Interviewer: The target is a pseudouridine synthase from the Bacteroidota/Chlorobiota group, possibly a single domain of it, with this sequence: MRLNKFISNNGSIARRTAEEYIRQGRVTINNMTVTDPAFNIIENKDKVRVDGELVKTSRKKVYIVLNKPRKVISGVSDDKHRTTVTDLIKSKEKIFPVGRLDYDTSGLILLTNDGEFANRLMHPRYKVEKTYRVKLSKPIEEKHKLLIQKGVRLGRKVTAPAYISFINPKDKRYINITIHEGMNRQVRKVFESFGYFVDKLERIKYGYLTLRGLASGQWRHLEPKEIQSLTKICKPEEK
The starting binder is a minibinder of 70 residues: QSDDELEDELWDLLEDMQNEYAETGEVDPELEARFLERLSRVKDPKIVDMMSWFFDNFLDPAERERRARQ

Here is the predicted structure of the unmutated complex.
């Protein structure tokens, strides 16, 4: 593995920052200073130190699902000192949210330190489906439902096809919407473009993953089968 | 401009670059330059670490160059 990648992966810093530290002579391998960011190391054999501190090999990838409460920031820090998703979770490893949910949006959010896993889930190419439970300010009209399902112009972009179902057919304020793209505030913007206000928004499904057994504010590790299921969605047929 | 506002812009730029890459196989150098410029203004090191981690994993220039040569 290249030295810059090793330090970045295991030090939770950008590769550019790692390269800068290496070029500055702050990095040692087996007590010898190395200034070549592309130097190849043998993971679990070579001892890499930055400013004298051992860079521990990350041996454990972490995969967490959180049922995010409303009024929690999908981030690692907030300049207004609001609670973040990482404040709710006990983890020895530094973890990052897979995408974001708005401050007032609740439900399913994933957190990980596995960059490849996060990239696959967030990458638009893999079209990972997400289902939201929505409460609208007024009952949705059939003509608007059909337009939203076909795609809606939001600024310079047109949304991909979506699927809308009713939780209770007798009360068309309460719907589920399934989308496979993640434009910022897309669900809220789509309904707002037809004059609806979104009173409540909850992400209830991410791929095959649901909130079953997970109360608001609770979190757990993903099971191996759940990780495999999400990874299979993100691997297009190669053959 | 606050770190929260910068973070929102960084998320939007990341999404735009990911969508462009998925559609065309390339990323507009202007979008990348804007991302890095906004990132340089962020004061909170936790936000810098997170956004840099996403940039490295999603849009690593070295990885893009390697793939482009194939």
């Amino acid at each position: 593995m290249r030295l810059n990648k090793f330090i970045s992966n295991n030090g939770s810093i950008a590769r550019r920052t790692a390269e800068e530290y290496i070029r500055q002579g702050r990095v040692t391998i087996n007590n010898m200073t190395v200034t070549d960011p592309a130097f190849n190391i043998i993971e679990n054999k070579d001892k890499v130190r930055v400013d004298g501190e051992l860079v521990k090999t990350s041996r454990k990838k972490v995969y967490i699902v959180l049922n995010k409460p409303r009024k929690v920031i999908s981030g690692v820090s907030d300049d207004k000192h609001r609670t973040t998703v990482t404040d709710l979770i006990k983890s020895k490893e530094k973890i990052f949210p897979v995408g974001r949910l708005d401050y007032d949006t609740s439900g399913l959010i994933l957190l990980t330190n596995d960059g490849e896993f996060a990239n696959r889930l967030m990458h638009p190419r893999y079209k990972v489906e997400k289902t939201y439970r929505v409460k609208l300010s007024k009952p949705i009209e059939e003509k608007h439902k059909l337009l939203i399902q076909k795609g809606v112009r939001l600024g310079r972009k047109v949304t991909a096809p979506a699927y809308i179902s009713f939780i209770n057919p007798k009360d068309k304020r309460y719907i589920n919407i399934t989308i496979h793209e993640g434009m910022n505030r897309q669900v809220r913007k789509v309904f707002e473009s037809f004059g609806y206000f979104v009173d409540k928004l909850e992400r209830i499904k991410y791929g095959y993953l649901t909130l079953r057994g997970l109360a608001s504010g609770q979190w757990r590790h993903l099971e191996p089968k759940e990780i495999q299921s999400l990874t299979k969605i993100c691997k297009p047929e190669e053959k | 401009q606050s770190d929260d506002e910068l973070e929102d812009e960084l998320w939007d730029l990341l999404e735009d670059m990911q969508n462009e890459y998925a559609e065309t196989g390339e990323v507009d150098p202007e979008l990348e330059a804007r991302f890095l410029e906004r990132l340089s203004r962020v004061k909170d090191p936790k936000i810098v670490d997170m956004m840099s981690w996403f940039f490295d994993n999603f849009l690593d220039p070295a990885e893009r160059e390697r793939r482009a040569r194939q």
Every statement about binding here comes from a structure prediction model, not from a laboratory test. What does Asp56Glu change?

Designer: Asp56 sits on the binder's third helix, where it lies against the target's Ala14 and Arg15 and its side chain hydrogen-bonds to the backbone of Arg15. The variant ranks lower than the starting design, which stays the reference. The model gives no reliable placement for Glu56, so its new contacts are unknown. Glutamate keeps the charge but is longer, and it may fit this close contact less well.

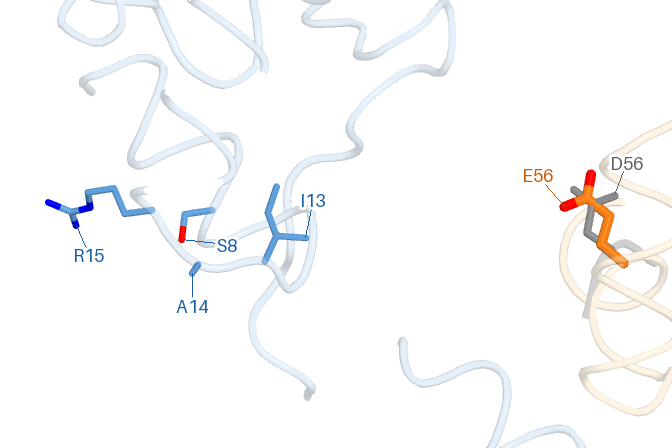
Close-up of Asp56Glu near the target's Ser8, Ile13, Ala14 and Arg15, with the old side chain in gray, the new one in orange and target residues in blue. Each close-up shows one of several predicted models, with close polar atoms joined by dashes; some don't hold up in repeat predictions, and the text doesn't count them.

Interviewer: Next comes Asp8Asn/Phe54Arg. What do the two old residues do?

Designer: Asp8, on the first helix, forms a salt bridge with the target's Arg100. Phe54, on the third, rests against the target's Phe96 and Met122. With both mutations, computed binding goes down by a large margin, and the reference is unchanged. Neither new side chain is placed with confidence. One mutation removes a negative charge facing an arginine and the other puts a positive charge at an apolar patch; either could hurt, and the pair can't be separated.

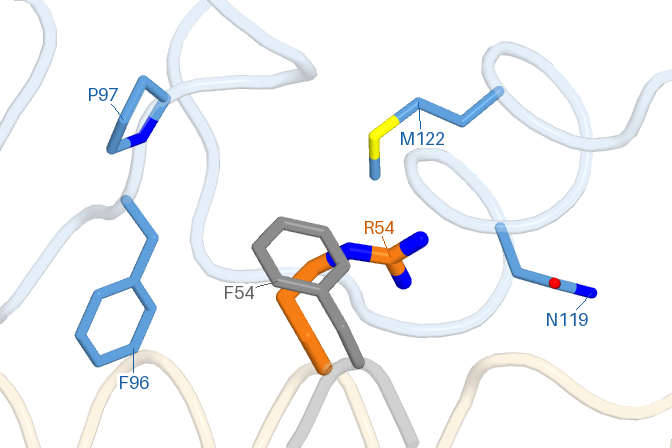
Close-up of Phe54Arg, with the target's Phe96, Pro97, Asn119 and Met122.

Interviewer: Phe54Ile/Phe58Tyr keeps position 54 apolar. How does that go?

Designer: Phe54 has the same contacts as before, with the target's Phe96 and Met122, while Phe58, further along that helix, only grazes the target's Asn119. This variant scores below the reference, which is kept. Again the new side chains have no dependable position. Isoleucine lacks the flat ring that can lie against Phe96, which may matter, but the change at 58 could contribute too.

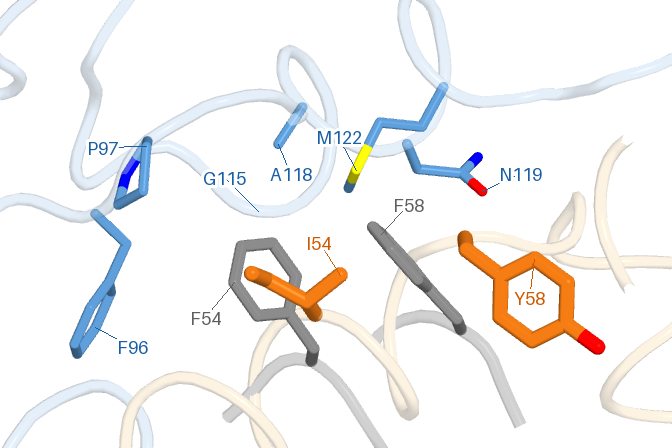
Close-up of Phe54Ile and Phe58Tyr, with the target's Phe96, Pro97, Gly115, Ala118, Asn119 and Met122.

Interviewer: And Asp4Ile/Asp8Gln, both on the first helix?

Designer: Asp4 has mixed surroundings: it forms a salt bridge with the target's Arg82 and hydrogen bonds with the target's Asp79, yet it is also close to the like charges of Asp78 and Asp79. Asp8 pairs with the target's Arg100. The double mutation is predicted to weaken binding, so the reference stands. The new contacts can't be read with confidence. Two negative charges that face arginines are gone, a plausible cause, though the share of each is unknown.

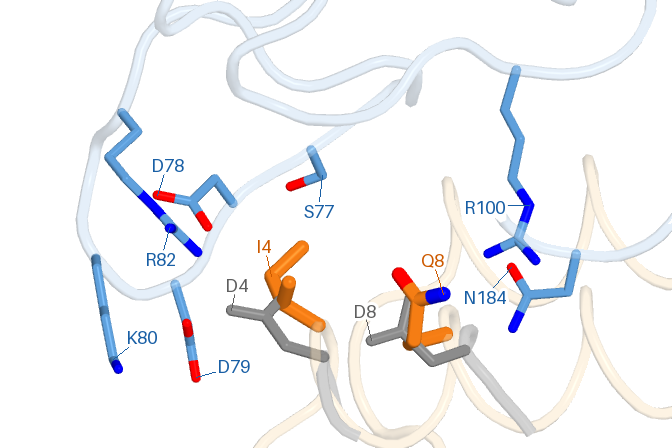
Close-up of Asp4Ile and Asp8Gln, with the target's Ser77, Asp78, Asp79, Lys80, Arg82, Arg100 and Asn184.

Interviewer: What about Gln18Asn/Asp60Tyr?

Designer: Gln18, on the first helix, lies against the target's Pro124. Asp60, in the loop after the third helix, has no lasting contact with the target. The modelled interaction gets weaker, and nothing is carried forward. With no trustworthy pose, the contacts don't explain why. Asparagine is shorter than glutamine and may reach Pro124 less well, but Tyr60 may equally be at fault.

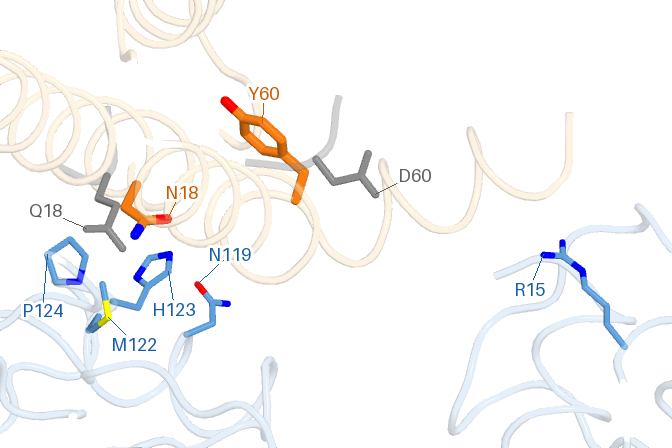
Close-up of Gln18Asn and Asp60Tyr, with the target's Arg15, Asn119, Met122, His123 and Pro124.

Interviewer: Now Trp11Phe/Phe54Tyr, one aromatic exchanged for another at each position.

Designer: Trp11, on the first helix, covers the target's Gly99 and Arg100; Phe54 sits on the target's Phe96 and Met122. This variant ranks higher, and both mutations pass into the new reference. Phe11 keeps its contact with Arg100. Tyr54 stays on Met122 and its side chain gains a hydrogen bond to the backbone of the target's Pro97, while the binder's Met50 lets go of that proline. Tyrosine probably helps by adding a polar group to an aromatic ring, but the pair was changed together.

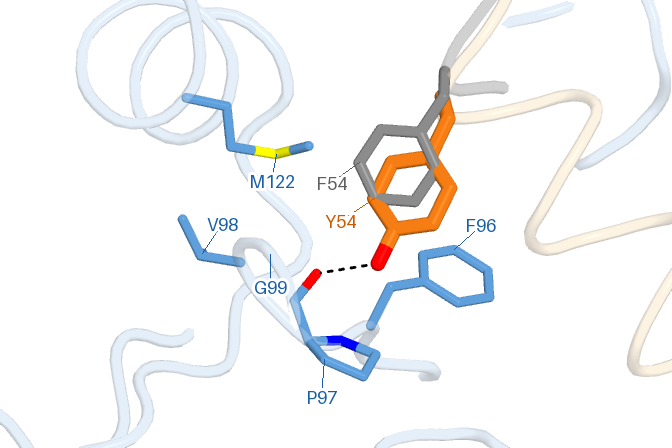
Close-up of Phe54Tyr, with the target's Phe96, Pro97, Val98, Gly99 and Met122.

Interviewer: Arg66Glu reverses a charge on the fourth helix. Does Arg66 touch anything?

Designer: It has no steady contact with the target. The mutation is predicted to strengthen binding, and Glu66 joins the reference. It forms a salt bridge with the target's Arg2, and the binder's Asp60 gains one with the target's Arg15. A negative charge plausibly suits this basic edge better than a positive one.

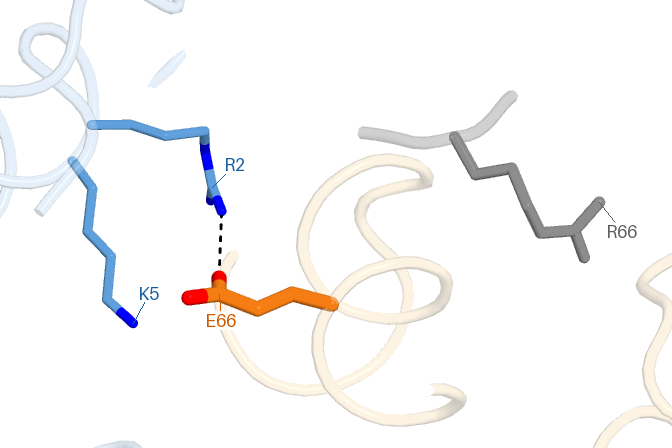
Close-up of Arg66Glu, with the target's Arg2 and Lys5.

Interviewer: Position 18 returns with Gln18Met. What happens there?

Designer: Gln18 still rests on the target's Pro124. Computed binding goes up with methionine, which becomes part of the reference. The binder shifts on the target, and Met18 now lies among the target's Phe96, Gly115, Ala118, Asn119 and Met122. Asp8 loses its salt bridge with the target's Arg100 in the move. A long, apolar side chain seems to suit this largely apolar pocket better than a polar amide.

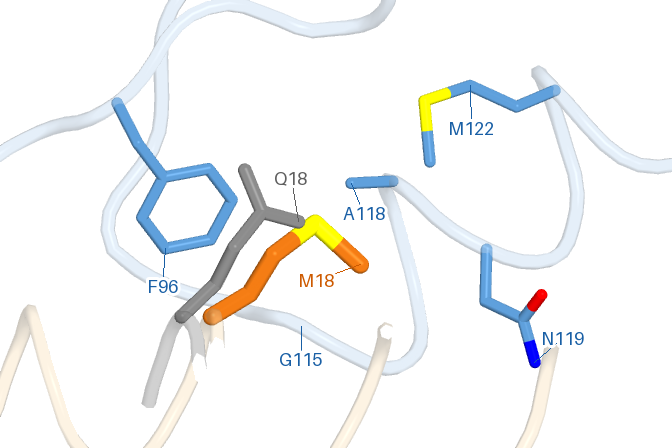
Close-up of Gln18Met, with the target's Phe96, Gly115, Ala118, Asn119 and Met122.

Interviewer: On that shifted reference, what does Glu5Gln/Ala22Leu do?

Designer: Glu5 has no lasting contact with the target; Ala22, also on the first helix, now sits against the target's Phe96 and Asn113. The pair scores below the reference and is dropped. Gln5 still touches nothing steadily, whereas Leu22 moves onto the target's Pro124 and Arg125. The pose shifts again and Met18 loses the target's Met122, even as Asp8 regains Arg100. Leucine's extra bulk may disturb the close fit around Ala22, though Gln5 isn't excluded as a cause.

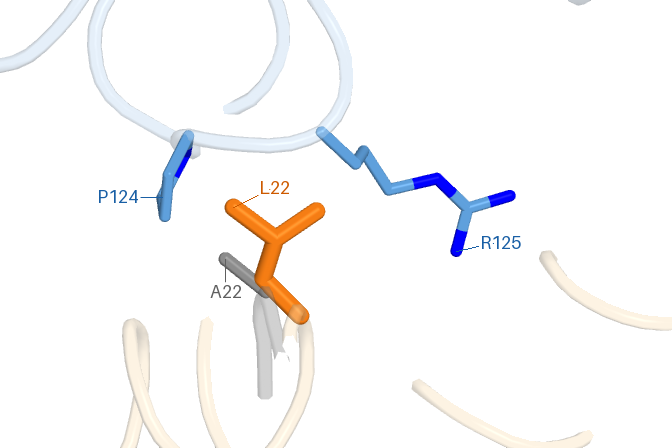
Close-up of Ala22Leu, with the target's Pro124 and Arg125.

Interviewer: Leu14Ala/Glu20Ala trims two side chains on that helix. Were they doing much?

Designer: Little directly: Leu14 only brushes the target's Met122, and Glu20 has no steady contact. Even so, the modelled interaction gets weaker, and the reference keeps both original residues. Neither alanine makes a lasting contact. The pose shifts, and the binder's Met18 and Tyr54 both come away from Met122. Lost apolar cover over that methionine is a likely factor, but the two mutations can't be told apart.

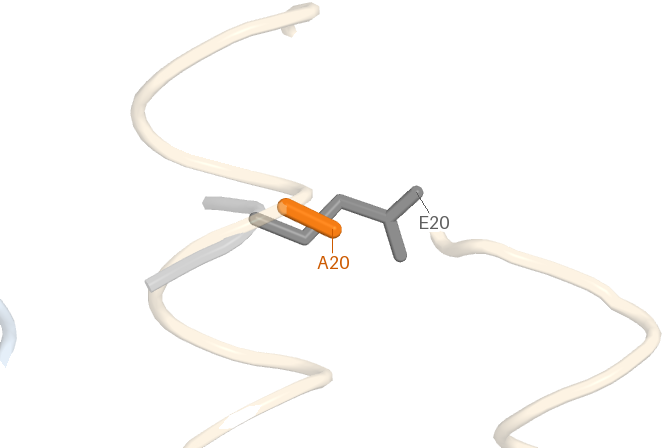
Close-up of Glu20Ala, where no target residue is close enough to be drawn.

Interviewer: What about Asp4Asn alone?

Designer: Since the shift, Asp4 has no steady contact with the target. The variant ranks about level with the reference, which remains as it was. Asn4 is equally free of contacts. Elsewhere the binder's Asp44 and Asp49 gain salt bridges with the target's Lys157 and Arg100, but Glu15 comes close to the like charge of Glu116. A near-neutral result fits a residue that stands clear of the target.

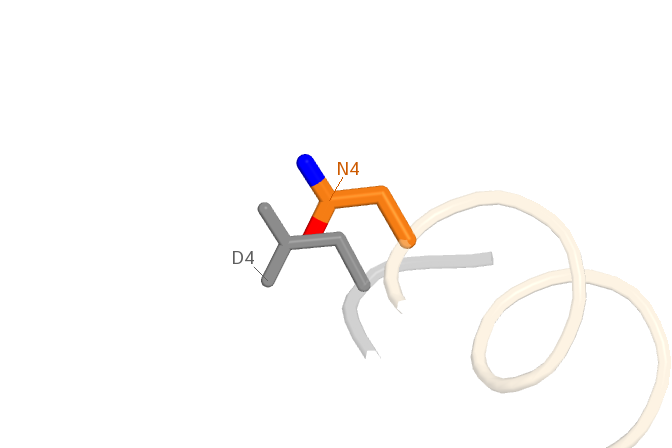
Close-up of Asp4Asn, with no target residue near enough to appear.

Interviewer: And Ala22Thr, a smaller step than leucine?

Designer: Ala22 begins against the target's Phe96 and Asn113. Computed binding stays roughly where it was, so alanine remains in the reference. Thr22 rests on the target's Pro124 and Arg125, as Leu22 did. The binder's Asp8 gains a salt bridge with the target's Arg100, while Met18 loses Met122. Those changes may offset each other.

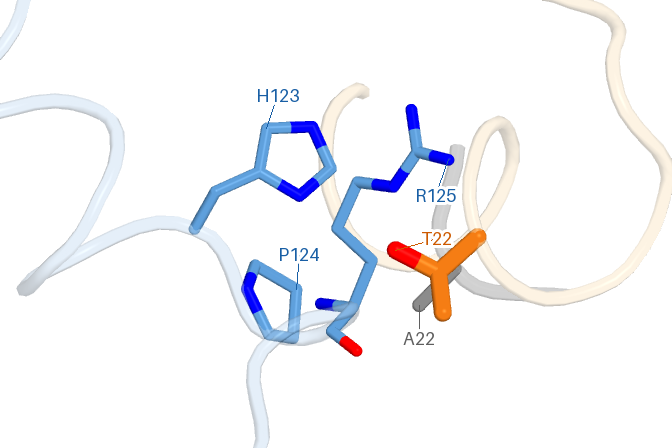
Close-up of Ala22Thr, with the target's His123, Pro124 and Arg125.

Interviewer: Asp8Tyr swaps a charge for an aromatic ring. What is at stake?

Designer: In this pose Asp8 hydrogen-bonds to the target's His123 and forms a salt bridge with the target's Arg125. The variant scores much the same as the reference, and Asp8 is kept. Tyr8 merely skims the target's Arg100, while the binder's Met50 gains contact with Pro97. The polar contacts of Asp8 may therefore add little here, perhaps because they lie at a solvent-exposed edge.

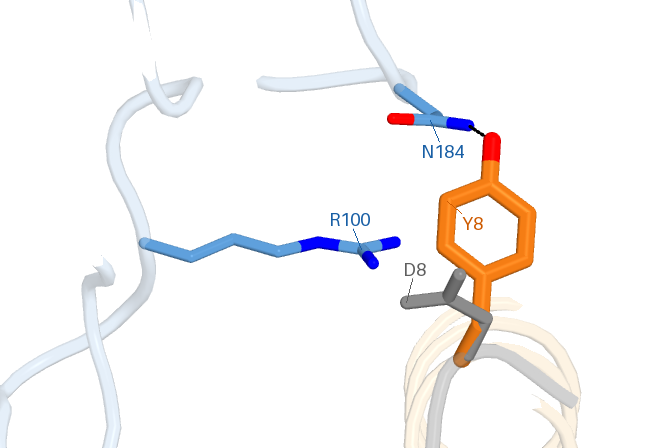
Close-up of Asp8Tyr, with the target's Arg100 and Asn184.

Interviewer: Phe11Trp/Leu14Tyr brings the original tryptophan back beside a new tyrosine. What do the old residues touch?

Designer: Phe11 lies across the target's Asn119, Met122, His123 and Pro124, and Leu14 barely reaches Met122. Together the mutations are predicted to strengthen binding, and both enter the reference. Trp11 keeps Met122, His123 and Pro124, Tyr14 settles on Met122, and the binder's Tyr54 gains the target's Arg100. Met18 gives up Met122 but keeps its other contacts. Larger aromatic surfaces probably cover Met122 better, though the gain can't be assigned to either mutation.

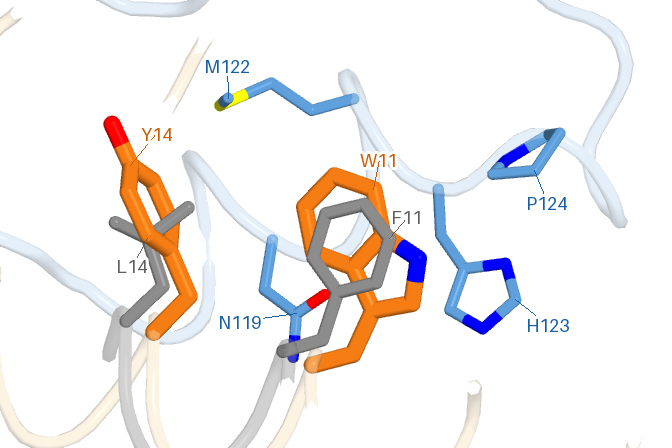
Close-up of Phe11Trp and Leu14Tyr, with the target's Asn119, Met122, His123 and Pro124.

Interviewer: Would an aromatic ring also work at 18, as Met18Phe?

Designer: Met18 sits among the target's Phe96, Gly115, Ala118 and Asn119. With phenylalanine the variant ranks far lower, and methionine stays in the reference. Phe18 touches only the target's Pro124, and the whole binder adopts a different pose. The ring is bulkier and stiffer than methionine's chain, so it may not fit the same pocket.

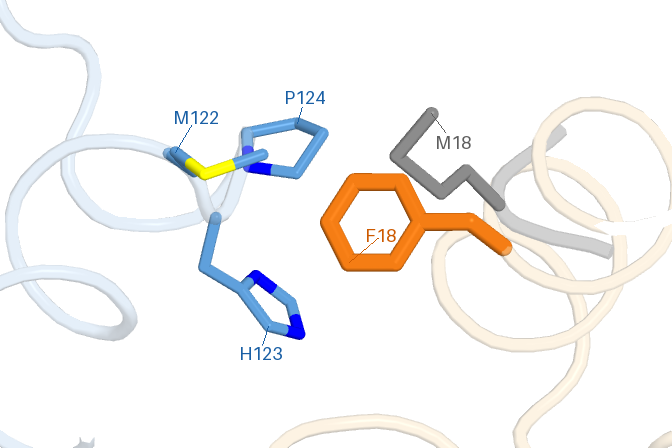
Close-up of Met18Phe, with the target's Met122, His123 and Pro124.

Interviewer: Asp56Asn revisits the first position discussed. Is its role the same?

Designer: No, in the present pose Asp56 only just approaches the target's Arg100. The mutation leaves the modelled interaction about as strong as before, and the reference is unchanged. Asn56 is just as marginal, while the neighboring Asn57 gains a hydrogen bond to Arg100. Losing a charge at so slight a contact would be expected to matter little.

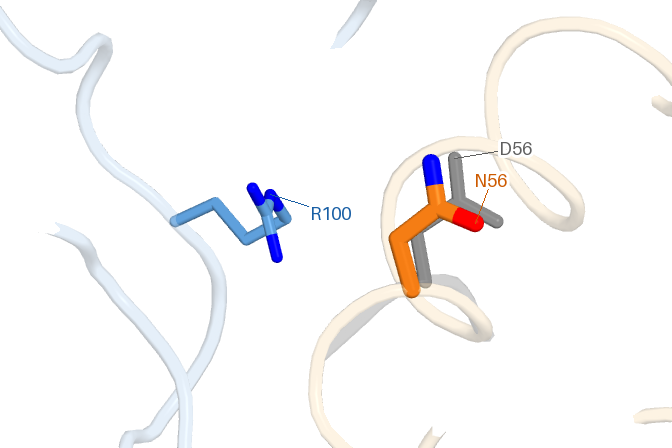
Close-up of Asp56Asn, with the target's Arg100.

Interviewer: And Asp4Asn once more, now on the updated reference?

Designer: Asp4 still has no steady contact with the target. The variant ranks on a par with the reference and isn't adopted. Asn4 touches nothing either. The binder's Glu20 loses its salt bridge with the target's Lys47, and Glu23 loses Thr57, so the contacts don't explain why the ranking holds.

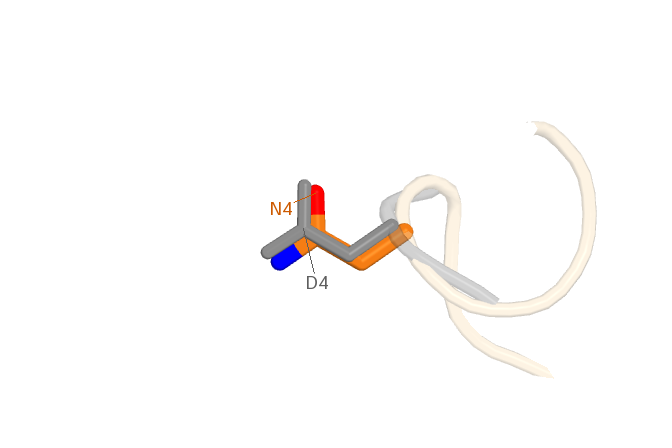
Close-up of Asp4Asn on the later reference, with no target residue near enough to be drawn.

Interviewer: Which design finishes best, and how does it compare with the start?

Designer: The one carrying Leu14Tyr/Gln18Met/Phe54Tyr/Arg66Glu, with the original Trp11 restored. It ranks far higher than the start: QSDDELEDELWDLYEDMMNEYAETGEVDPELEARFLERLSRVKDPKIVDMMSWYFDNFLDPAEREERARQ

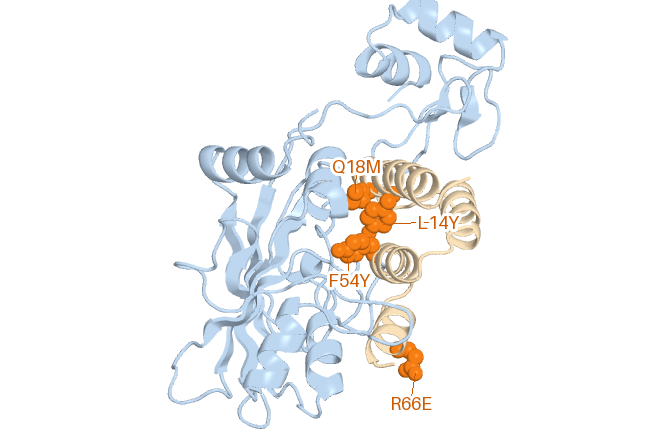
The whole final complex, with the target in pale blue, the binder in pale orange and the side chains that differ from the start as orange spheres.

Interviewer: What does this target want from a binder?

Designer: The predictions favor an apolar and aromatic center with acidic residues around it. Position 18 is the clearest lesson: methionine suits the pocket formed by the target's Phe96, Gly115, Ala118 and Asn119, and phenylalanine is strongly disfavored. Asparagine also did poorly there, but alongside another mutation.

Around the target's Met122, the predictions favor aromatics at 11, 14 and 54. Tyrosine at 54 looks better than isoleucine or arginine, although every test there came with a second mutation. Position 22 is best kept small: threonine is tolerated, and leucine is doubtful.

At the edges, the target's lysines and arginines call for acidic partners. In the final model Glu20, Glu23, Glu26 and Asp28 meet Lys47, Arg49, Arg59 and Lys45, and Asp49 meets Lys157; of these only Glu20 was mutated, and never alone. Glu66 helped when introduced, but its salt bridge with Arg2 is absent from the final interface, so its present role is unclear.

Positions 4, 8 and 56 appear tolerant in the later pose, so there is little predicted gain in changing them. What to avoid is bulk that displaces Met18, and probably a positive charge against the apolar center.